# Side-chain substitutions in a minibinder against a BON domain-containing protein

The target is a BON domain-containing protein from Xaviernesmea.

Target sequence: MVYKERMFHEAPAKEQAANGVAALESRVADALAADHALDATGISVISHGNGVTLGGLAGSQKEIAQAEEIARRVEGVDEVVNQIALTQTGTH

Starting binder: SKRIMIRLMSYFYRKIQDDPVPLKILKKLSELIRDVVEDYLKNNGLPPIGHDGGLSDDAIRSIVNILIPQLTPKFDKLVEEVRNQ

Structure prediction before any mutation:
């Protein structure tokens, strides 16, 4: 009964699961911040289970792709949804 | 200190219910957060944004929690202004 294994951790695991979700966002945020070639200060990280959504702003398509690649390499991330917008969308 | 920017940006981005999130809101939000964070770091003698700071995870969390209530009314106002022009 797979349900019981998950529920076995419910009381401390509810706090651990919440900490696990916060830790995933923190790990992705740390990985983004640590990259010297990426200005991640406008990027948002939102976790949902073992997936993350990247949002906010980046200055180039290369940075958008780099942010996604960094997030995908973080341990525990199974899916990345990339919704980062360009700071300058097609205009001057 | 980049971690502070990312966490605050994440907190407020989550509160924007529009899909897609309007670019004007994102730009104003990024500017607002940067201004408030820079002032806080300067006034407290902390390394500027982009510096590899020696800030612990607890210190970063503490600063984020301090700045969220300061930013919230400004965030609400900027969203309202963009939507009303």
């Amino acid at each position: 009964m797979v349900y019981k294994e998950r529920m076995f951790h419910e009381a401390p695991a509810k706090e651990q699961a919440a900490n696990g979700v916060a830790a995933l966002e923190s790990r992705v945020a740390d990985a983004l911040a640590a990259d010297h070639a990426l200005d991640a200060t406008g990027i948002s990280v939102i976790s949902h289970g073992n997936g993350v959504t990247l949002g906010g702003l980046a200055g180039s398509q290369k940075e958008i792709a780099q942010a996604e690649e960094i997030a995908r390499r973080v341990e525990g991330v199974d899916e990345v949804v990339n919704q980062i917008a360009l700071t300058q969308t097609g205009t001057h | 200190s980049k971690r502070i920017m990312i966490r605050l940006m994440s907190y407020f981005y989550r509160k924007i219910q529009d899909d897609p999130v309007p670019l004007k809101i994102l730009k104003k939000l990024s500017e607002l957060i940067r201004d408030v964070v820079e002032d806080y770091l300067k006034n407290n003698g902390l390394p500027p944004i982009g510096h590899d700071g020696g800030l612990s995870d607890d210190a970063i969390r503490s600063i984020v929690n301090i700045l969220i209530p300061q930013l919230t009314p400004k965030f609400d106002k900027l969203v309202e202004e963009v939507r009303n022009q």

All structures and outcomes here come from computation, not from laboratory measurement.

## Design 1: L23I

Relative to the template (the best design so far, at present the starting binder), L23I leaves the predicted association essentially unaltered. In binder helix 2, Leu23 rests against target Thr89, while its isomer isoleucine meets target Ala85 instead. One small hydrophobic contact apparently substitutes for another, and the template stays.

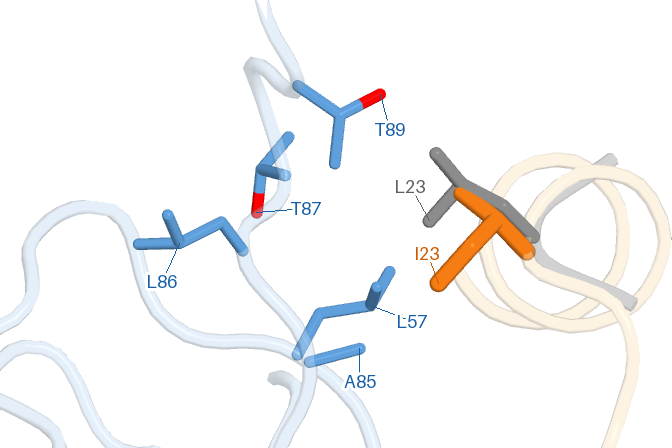
L23I near target Ala85 and Thr89, with the old side chain in gray, the new one in orange and target residues in blue. The close-ups each come from a single predicted structure, whose polar contacts are dashed; a bond that most other predictions lack is treated as absent in the text.

## Design 2: S10D

Versus the template, S10D is predicted to bind far worse. Ser10, in binder helix 1, lies against target Ser44 and hydrogen bonds to the backbone of target Val45. The aspartate variant cannot be placed reliably on the target, so its contacts are unknown. A larger, charged group may fit poorly so close to a strand backbone.

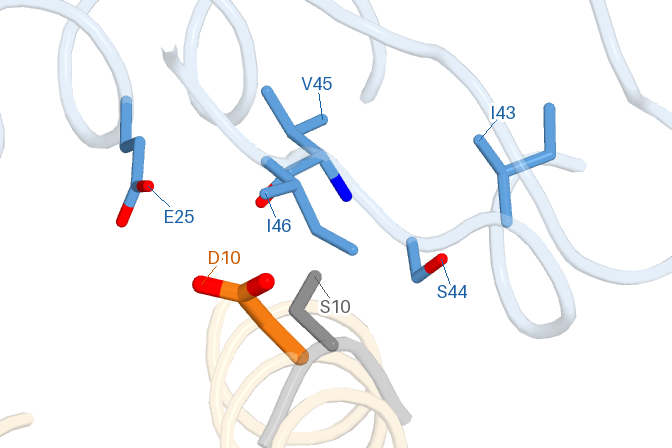
S10D beside target Ser44 and Val45.

## Design 3: R3H and L26Y

Together, R3H and L26Y leave the binder's modelled hold much looser than the template's. In helix 1, His3 touches target Asp30 as Arg3 does. In helix 2, Leu26 covers target Gly56 and Leu57, but Tyr26 keeps only Leu57. Binder Tyr13 also loses Gly56, while binder Lys27 gains Leu57. The bulky ring may disturb a close fit, although either substitution could be responsible.

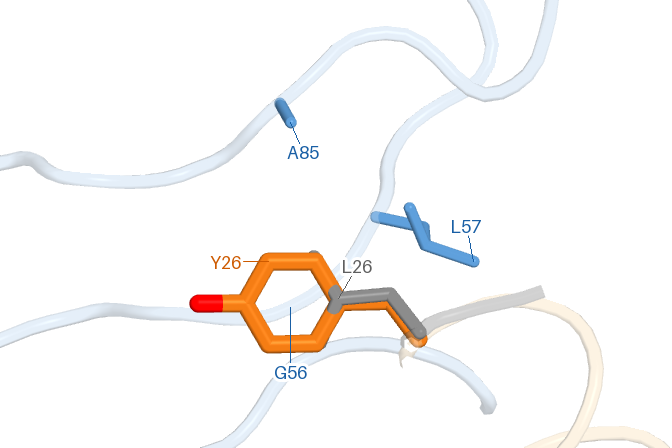
L26Y beside target Gly56 and Leu57.

## Design 4: G54D and Q85S

The sequence containing G54D and Q85S is computed to bind about as tightly as the template. Both positions lie in binder loops and make no lasting contact with the target before or after, which probably explains the indifference. Neither substitution is kept.

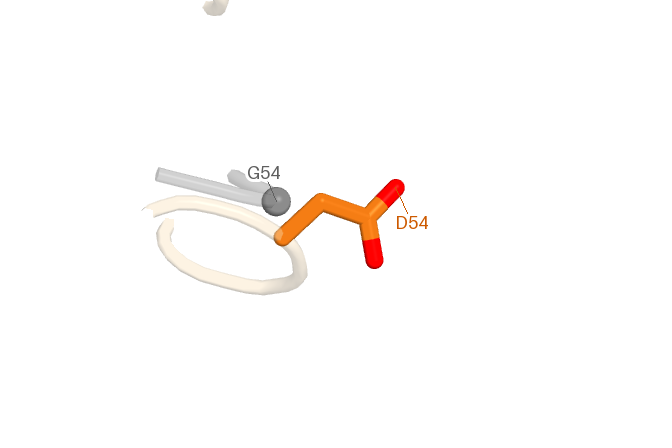
G54D, with no target residue near enough to draw.

## Design 5: S10N

For the S10N variant, we expect much weaker binding than the template's. Asn10 still hydrogen bonds to the backbone of target Val45, but leans on that residue instead of Ser44. Binder Met9 loses its backbone hydrogen bond to target Ser44. Since asparagine is neutral, size looks a better explanation than charge alone for the losses at position 10.

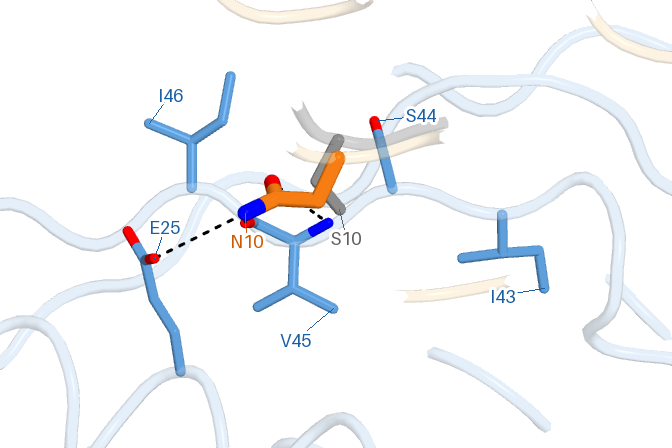
S10N with target Ser44 and Val45.

## Design 6: S30H

Relative to the template, S30H strengthens the predicted association. Ser30, in binder helix 2, only grazes target Gly42 and Leu57. His30 settles against both and against target Thr41, hydrogen bonding to that threonine's backbone and side chain. Histidine offers a flat ring with polar nitrogens, so it plausibly fills spare room while satisfying nearby polar groups. This design becomes the template.

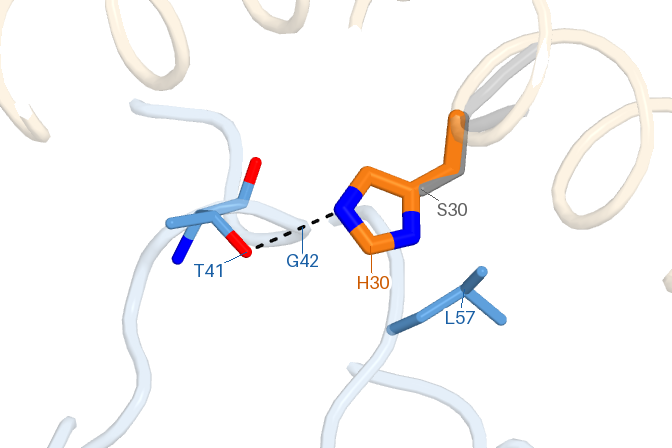
S30H among target Thr41, Gly42 and Leu57.

## Design 7: L23V

Versus the new template, L23V is predicted to bind about equally well. Here binder Leu23 only brushes target Leu57 and the stretch from Ala85 to Thr89, whereas Val23 rests on Thr89. Elsewhere, binder Lys2 loses backbone hydrogen bonds with target Asp35 and Leu38, and binder Arg7 loses a salt bridge to target Asp30. These shifts have little net effect, and Leu23 stays.

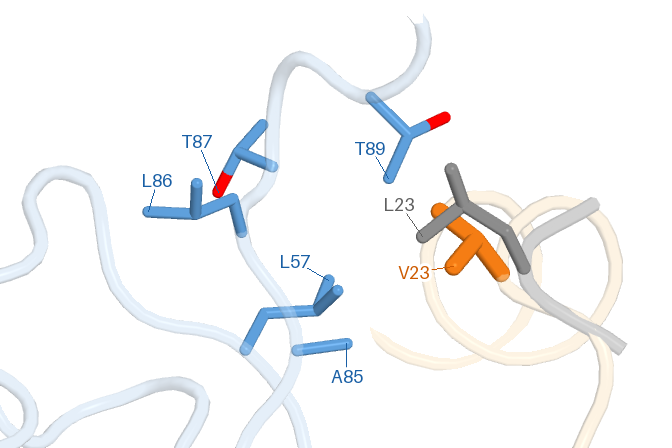
L23V near target Leu57, Ala85 and Thr89.

## Design 8: I6L

I6L leaves the modelled hold looser than the template's. Ile6, in binder helix 1, sits on target Ala29, Ala33 and Ala40. Leu6 keeps these and also reaches target Leu32 and Ile43, so the added contacts do not account for the loss. Shape may matter: isoleucine branches at the beta carbon, next to the backbone, while leucine carries its bulk farther out.

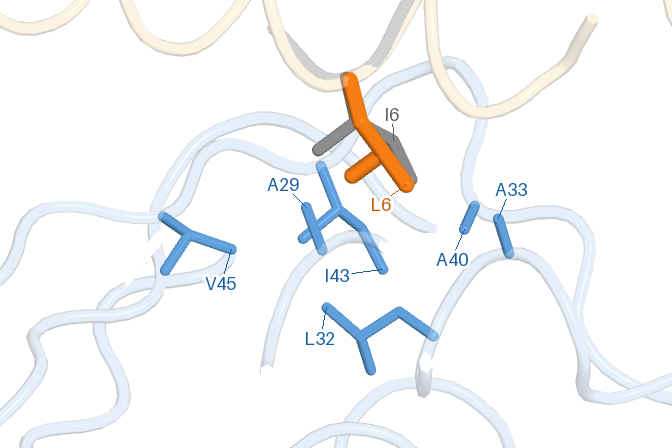
I6L against target Ala29, Leu32, Ala33, Ala40 and Ile43.

## Design 9: S10Q

The sequence containing S10Q is computed to bind far more loosely than the template. Binder Gln10 retains the hydrogen bond to the target's Val45 backbone and adds one to target Glu25, but no longer lies against Ser44. Every replacement so far is larger than serine, suggesting that extra hydrogen bonding cannot pay for crowding here.

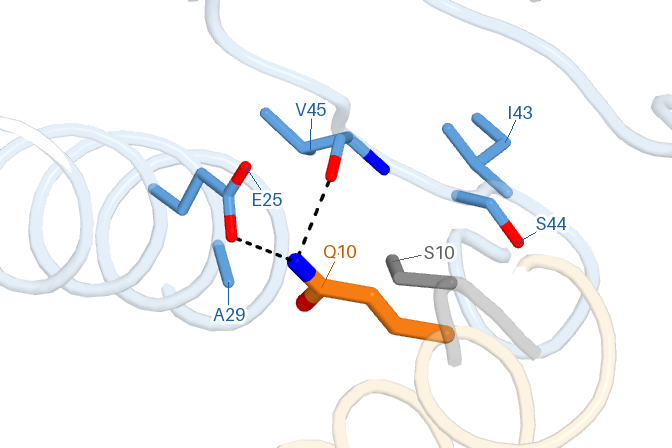
S10Q with target Glu25, Ser44 and Val45.

## Design 10: R14W

For the R14W variant, we expect weaker binding than the template's. Arg14, in binder helix 1, forms a salt bridge with target Glu25 and lies along target Ile46. Trp14 spreads over target Ser44 to Ile46 and Thr53 to Gly55, but the salt bridge disappears and binder Tyr13 loses Ile46. The broader surface apparently fails to compensate for the lost charge pair and the disturbed neighbor.

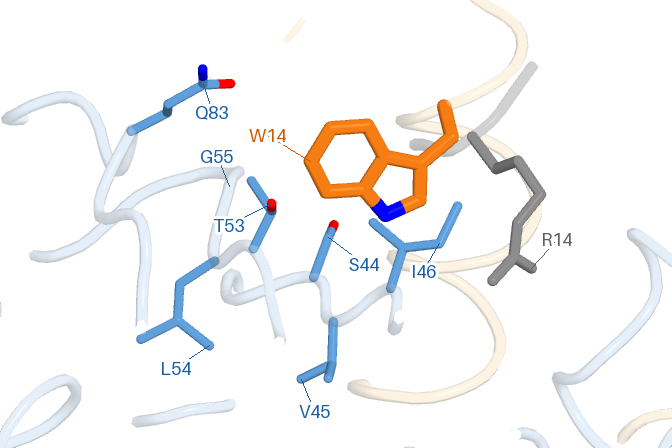
R14W over target Ser44 to Ile46 and Thr53 to Gly55.

## Design 11: R3K and R7K

Relative to the template, R3K with R7K does not appreciably alter the predicted association. In binder helix 1, Lys3 preserves Arg3's salt bridge to target Asp30 and also rests against that residue. Lys7 keeps Arg7's hydrogen bond to target Ser26 but drops its bridge to Asp30. One positive partner for this aspartate may suffice. The template is unchanged.

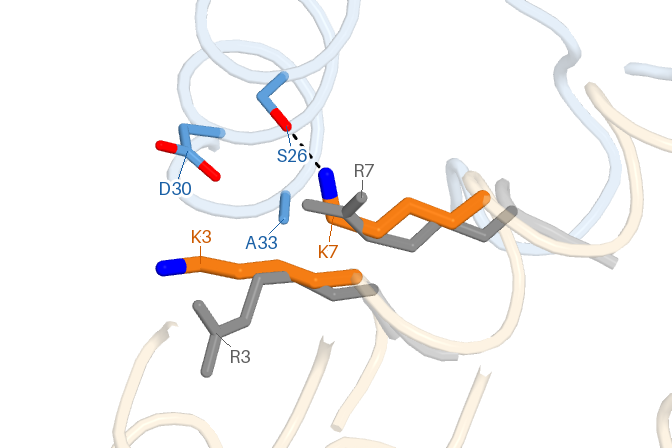
R3K and R7K near target Ser26 and Asp30.

## Design 12: R3K and G50Y

Versus the template, R3K with G50Y is predicted to bind better. Binder Lys3 again touches target Asp30 and preserves the salt bridge. Gly50, in a binder loop, has no lasting target contact, whereas Tyr50 lies against target Asp39 and Thr41 and hydrogen bonds to both. Binder Lys2 gives up its hydrogen bond to the target's Leu38 backbone, and binder Arg34 its bond to Thr41.

Tyrosine's ring and hydroxyl suit such a polar loop and offer a plausible source of the gain, but G50Y is never tested alone. Both substitutions enter the template.

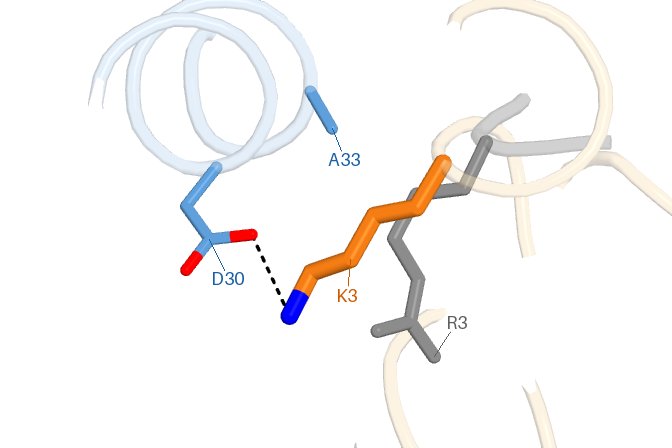
R3K beside target Asp30 and Ala33.

## Design 13: Y11V

Y11V leaves the modelled hold much as it is in the template. Although position 11 belongs to binder helix 1, neither tyrosine nor valine there engages the target consistently. The ring seems dispensable, but removing it gains nothing, and Tyr11 stays.

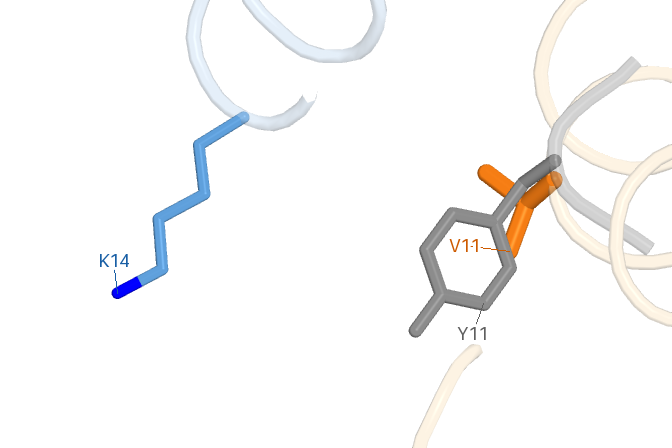
Y11V, with target Lys14 drawn.

## Design 14: I6R

The sequence containing I6R is computed to bind far more loosely than the template. Binder Arg6 gives up isoleucine's packing on the target's alanines, instead touching target Thr41 and hydrogen bonding to the backbones of Leu38 and Ala40. Binder Lys2 loses target Ala33 and Asp35 while gaining a bond to the Leu38 backbone. A long, charged side chain seems ill suited to this small hydrophobic patch.

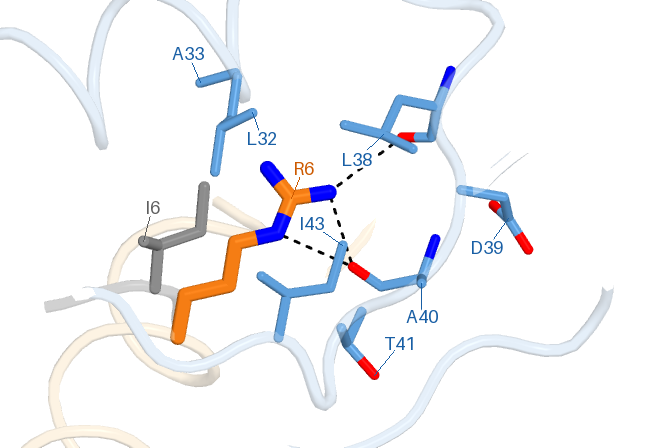
I6R near target Ala33, Leu38, Ala40 and Thr41.

## Design 15: I6V

For the I6V variant, we expect binding on par with the template's. Binder Val6 keeps target Ala29 and Ala40 but loses Ala33, and binder Lys2 gains a hydrogen bond to the target's Leu38 backbone. Valine shares isoleucine's beta branch, which leucine and arginine lack, supporting the idea that compact shape matters. Ile6 is retained.

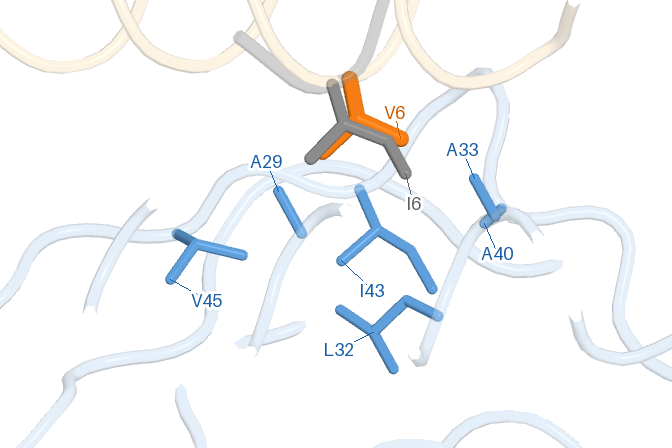
I6V against target Ala29, Ala33 and Ala40.

## Design 16: L23Y

Relative to the template, L23Y makes little difference to the predicted association. Binder Tyr23 trades leucine's contact with target Thr89 for Leu57, Thr87 and Gln88, hydrogen bonding to the Gln88 backbone. However, binder Lys27 loses its packing and backbone hydrogen bond with target Thr87, and binder His30 loses target Leu57. Gains and losses may cancel, and the template stays.

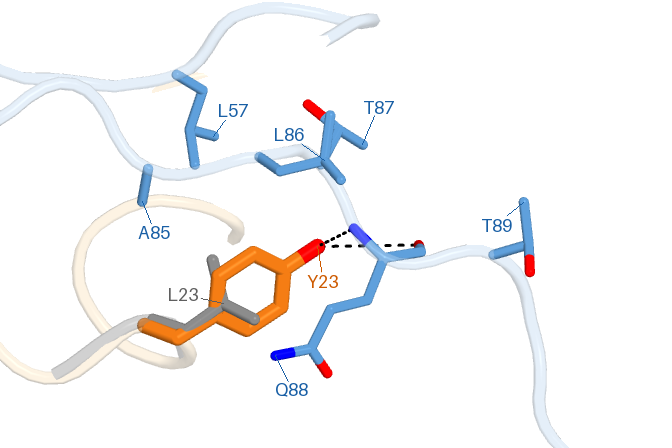
L23Y near target Leu57, Thr87, Gln88 and Thr89.

## Design 17: K2E and Y11R

Versus the template, K2E with Y11R is predicted to bind about equally well. Lys2, in binder helix 1, touches target Ala33 and Thr41 and hydrogen bonds to the Ala33 and Asp35 backbones. Glu2 keeps Thr41 and bonds to the target's Ala40 backbone, but approaches the like charge of target Asp39. Binder Arg11, like Tyr11, makes no lasting contact. The helix end may be adaptable enough to absorb a charge reversal. Neither substitution is kept.

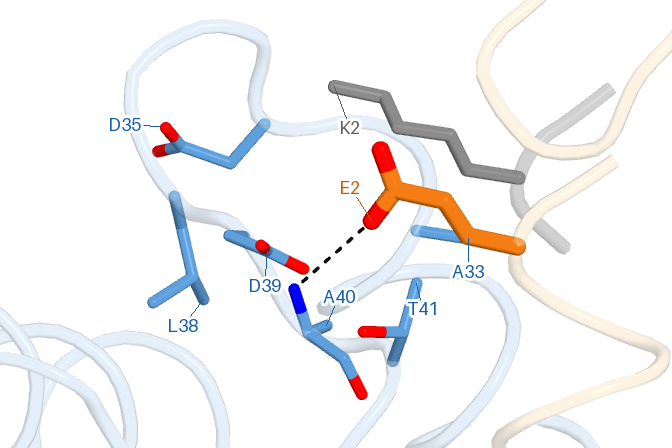
K2E near target Ala33, Asp35, Asp39, Ala40 and Thr41.

## Design 18: R7Y

R7Y leaves the modelled hold roughly as it is in the template. Binder Arg7's salt bridge to target Asp30 gives way to a tyrosine that lies on target Ser26 and Ala29 and hydrogen bonds to Ser26. As design 11 suggests, this bridge appears replaceable, perhaps because binder Lys3 also pairs with Asp30. Arg7 stays.

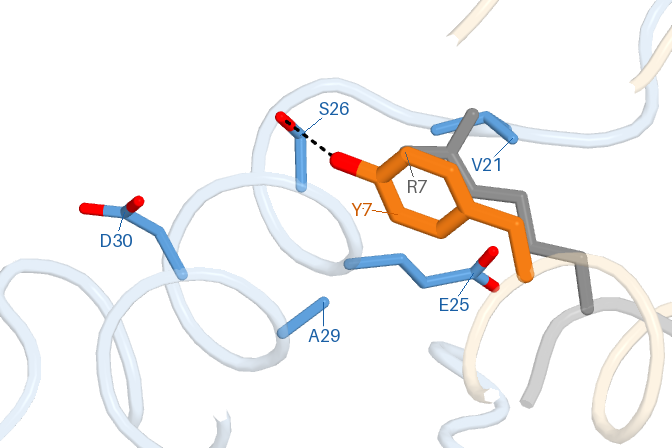
R7Y with target Ser26, Ala29 and Asp30.

## Design 19: M5Y and H30Q

The sequence containing M5Y and H30Q is computed to bind far more loosely than the template. In binder helix 1, Tyr5 touches target Thr41 as Met5 does. Binder Gln30 keeps target Leu57 but loses histidine's contact with Gly42 and its hydrogen bonds to Thr41. Binder Tyr50 also loses target Asp39 and binder Leu23 loses target Thr89, despite new contacts from binder Lys2 and Met9. Design 6 makes histidine's removal a likely contributor, but Tyr5 may share the blame.

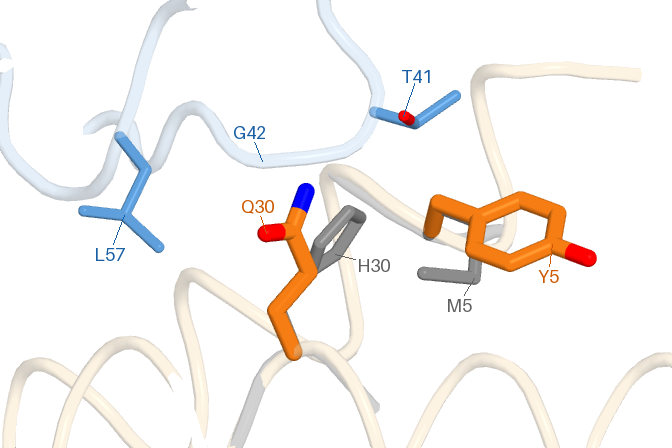
H30Q and M5Y around target Thr41, Gly42 and Leu57.

## The resulting binder

The best overall is design 12, which carries R3K, S30H and G50Y. It is predicted to bind far better than the starting binder, with a confidently modelled interface.

Final binder: SKKIMIRLMSYFYRKIQDDPVPLKILKKLHELIRDVVEDYLKNNGLPPIYHDGGLSDDAIRSIVNILIPQLTPKFDKLVEEVRNQ

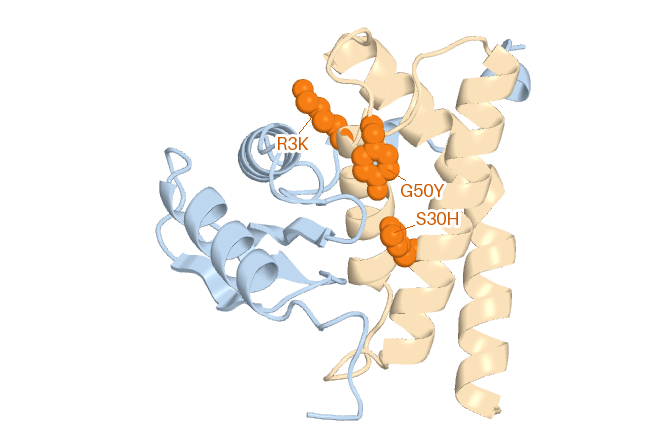
The final complex, with the target in pale blue, the binder in pale orange and side chains that differ from the start as orange spheres.

## What the target wants

Along binder helix 1, the predictions favor close fit. Position 6 prefers a compact, beta-branched hydrophobic residue, isoleucine or valine, on the target's alanine patch. Position 10 prefers serine against target Ser44 and Val45. Arginine is favored at 14, paired with target Glu25. Binder Met9 and Tyr13 also cover the target strands, although neither is varied.

Around target Thr41, the predictions favor rings that both pack and hydrogen bond: histidine at binder position 30 and, less directly supported, tyrosine at 50. Binder Leu26 on target Gly56 and Leu57, and a positive residue at binder position 3 facing target Asp30, are prudent to keep. Binder positions 2, 7, 11, 23, 54 and 85 tolerate the substitutions tried.

The predictions argue against enlarging binder Ser10, putting leucine or arginine at 6, or trading Arg14 for tryptophan. They also disfavor the pairs R3H with L26Y and M5Y with H30Q. Added contacts appear useful only where there is room for them and the existing fit survives.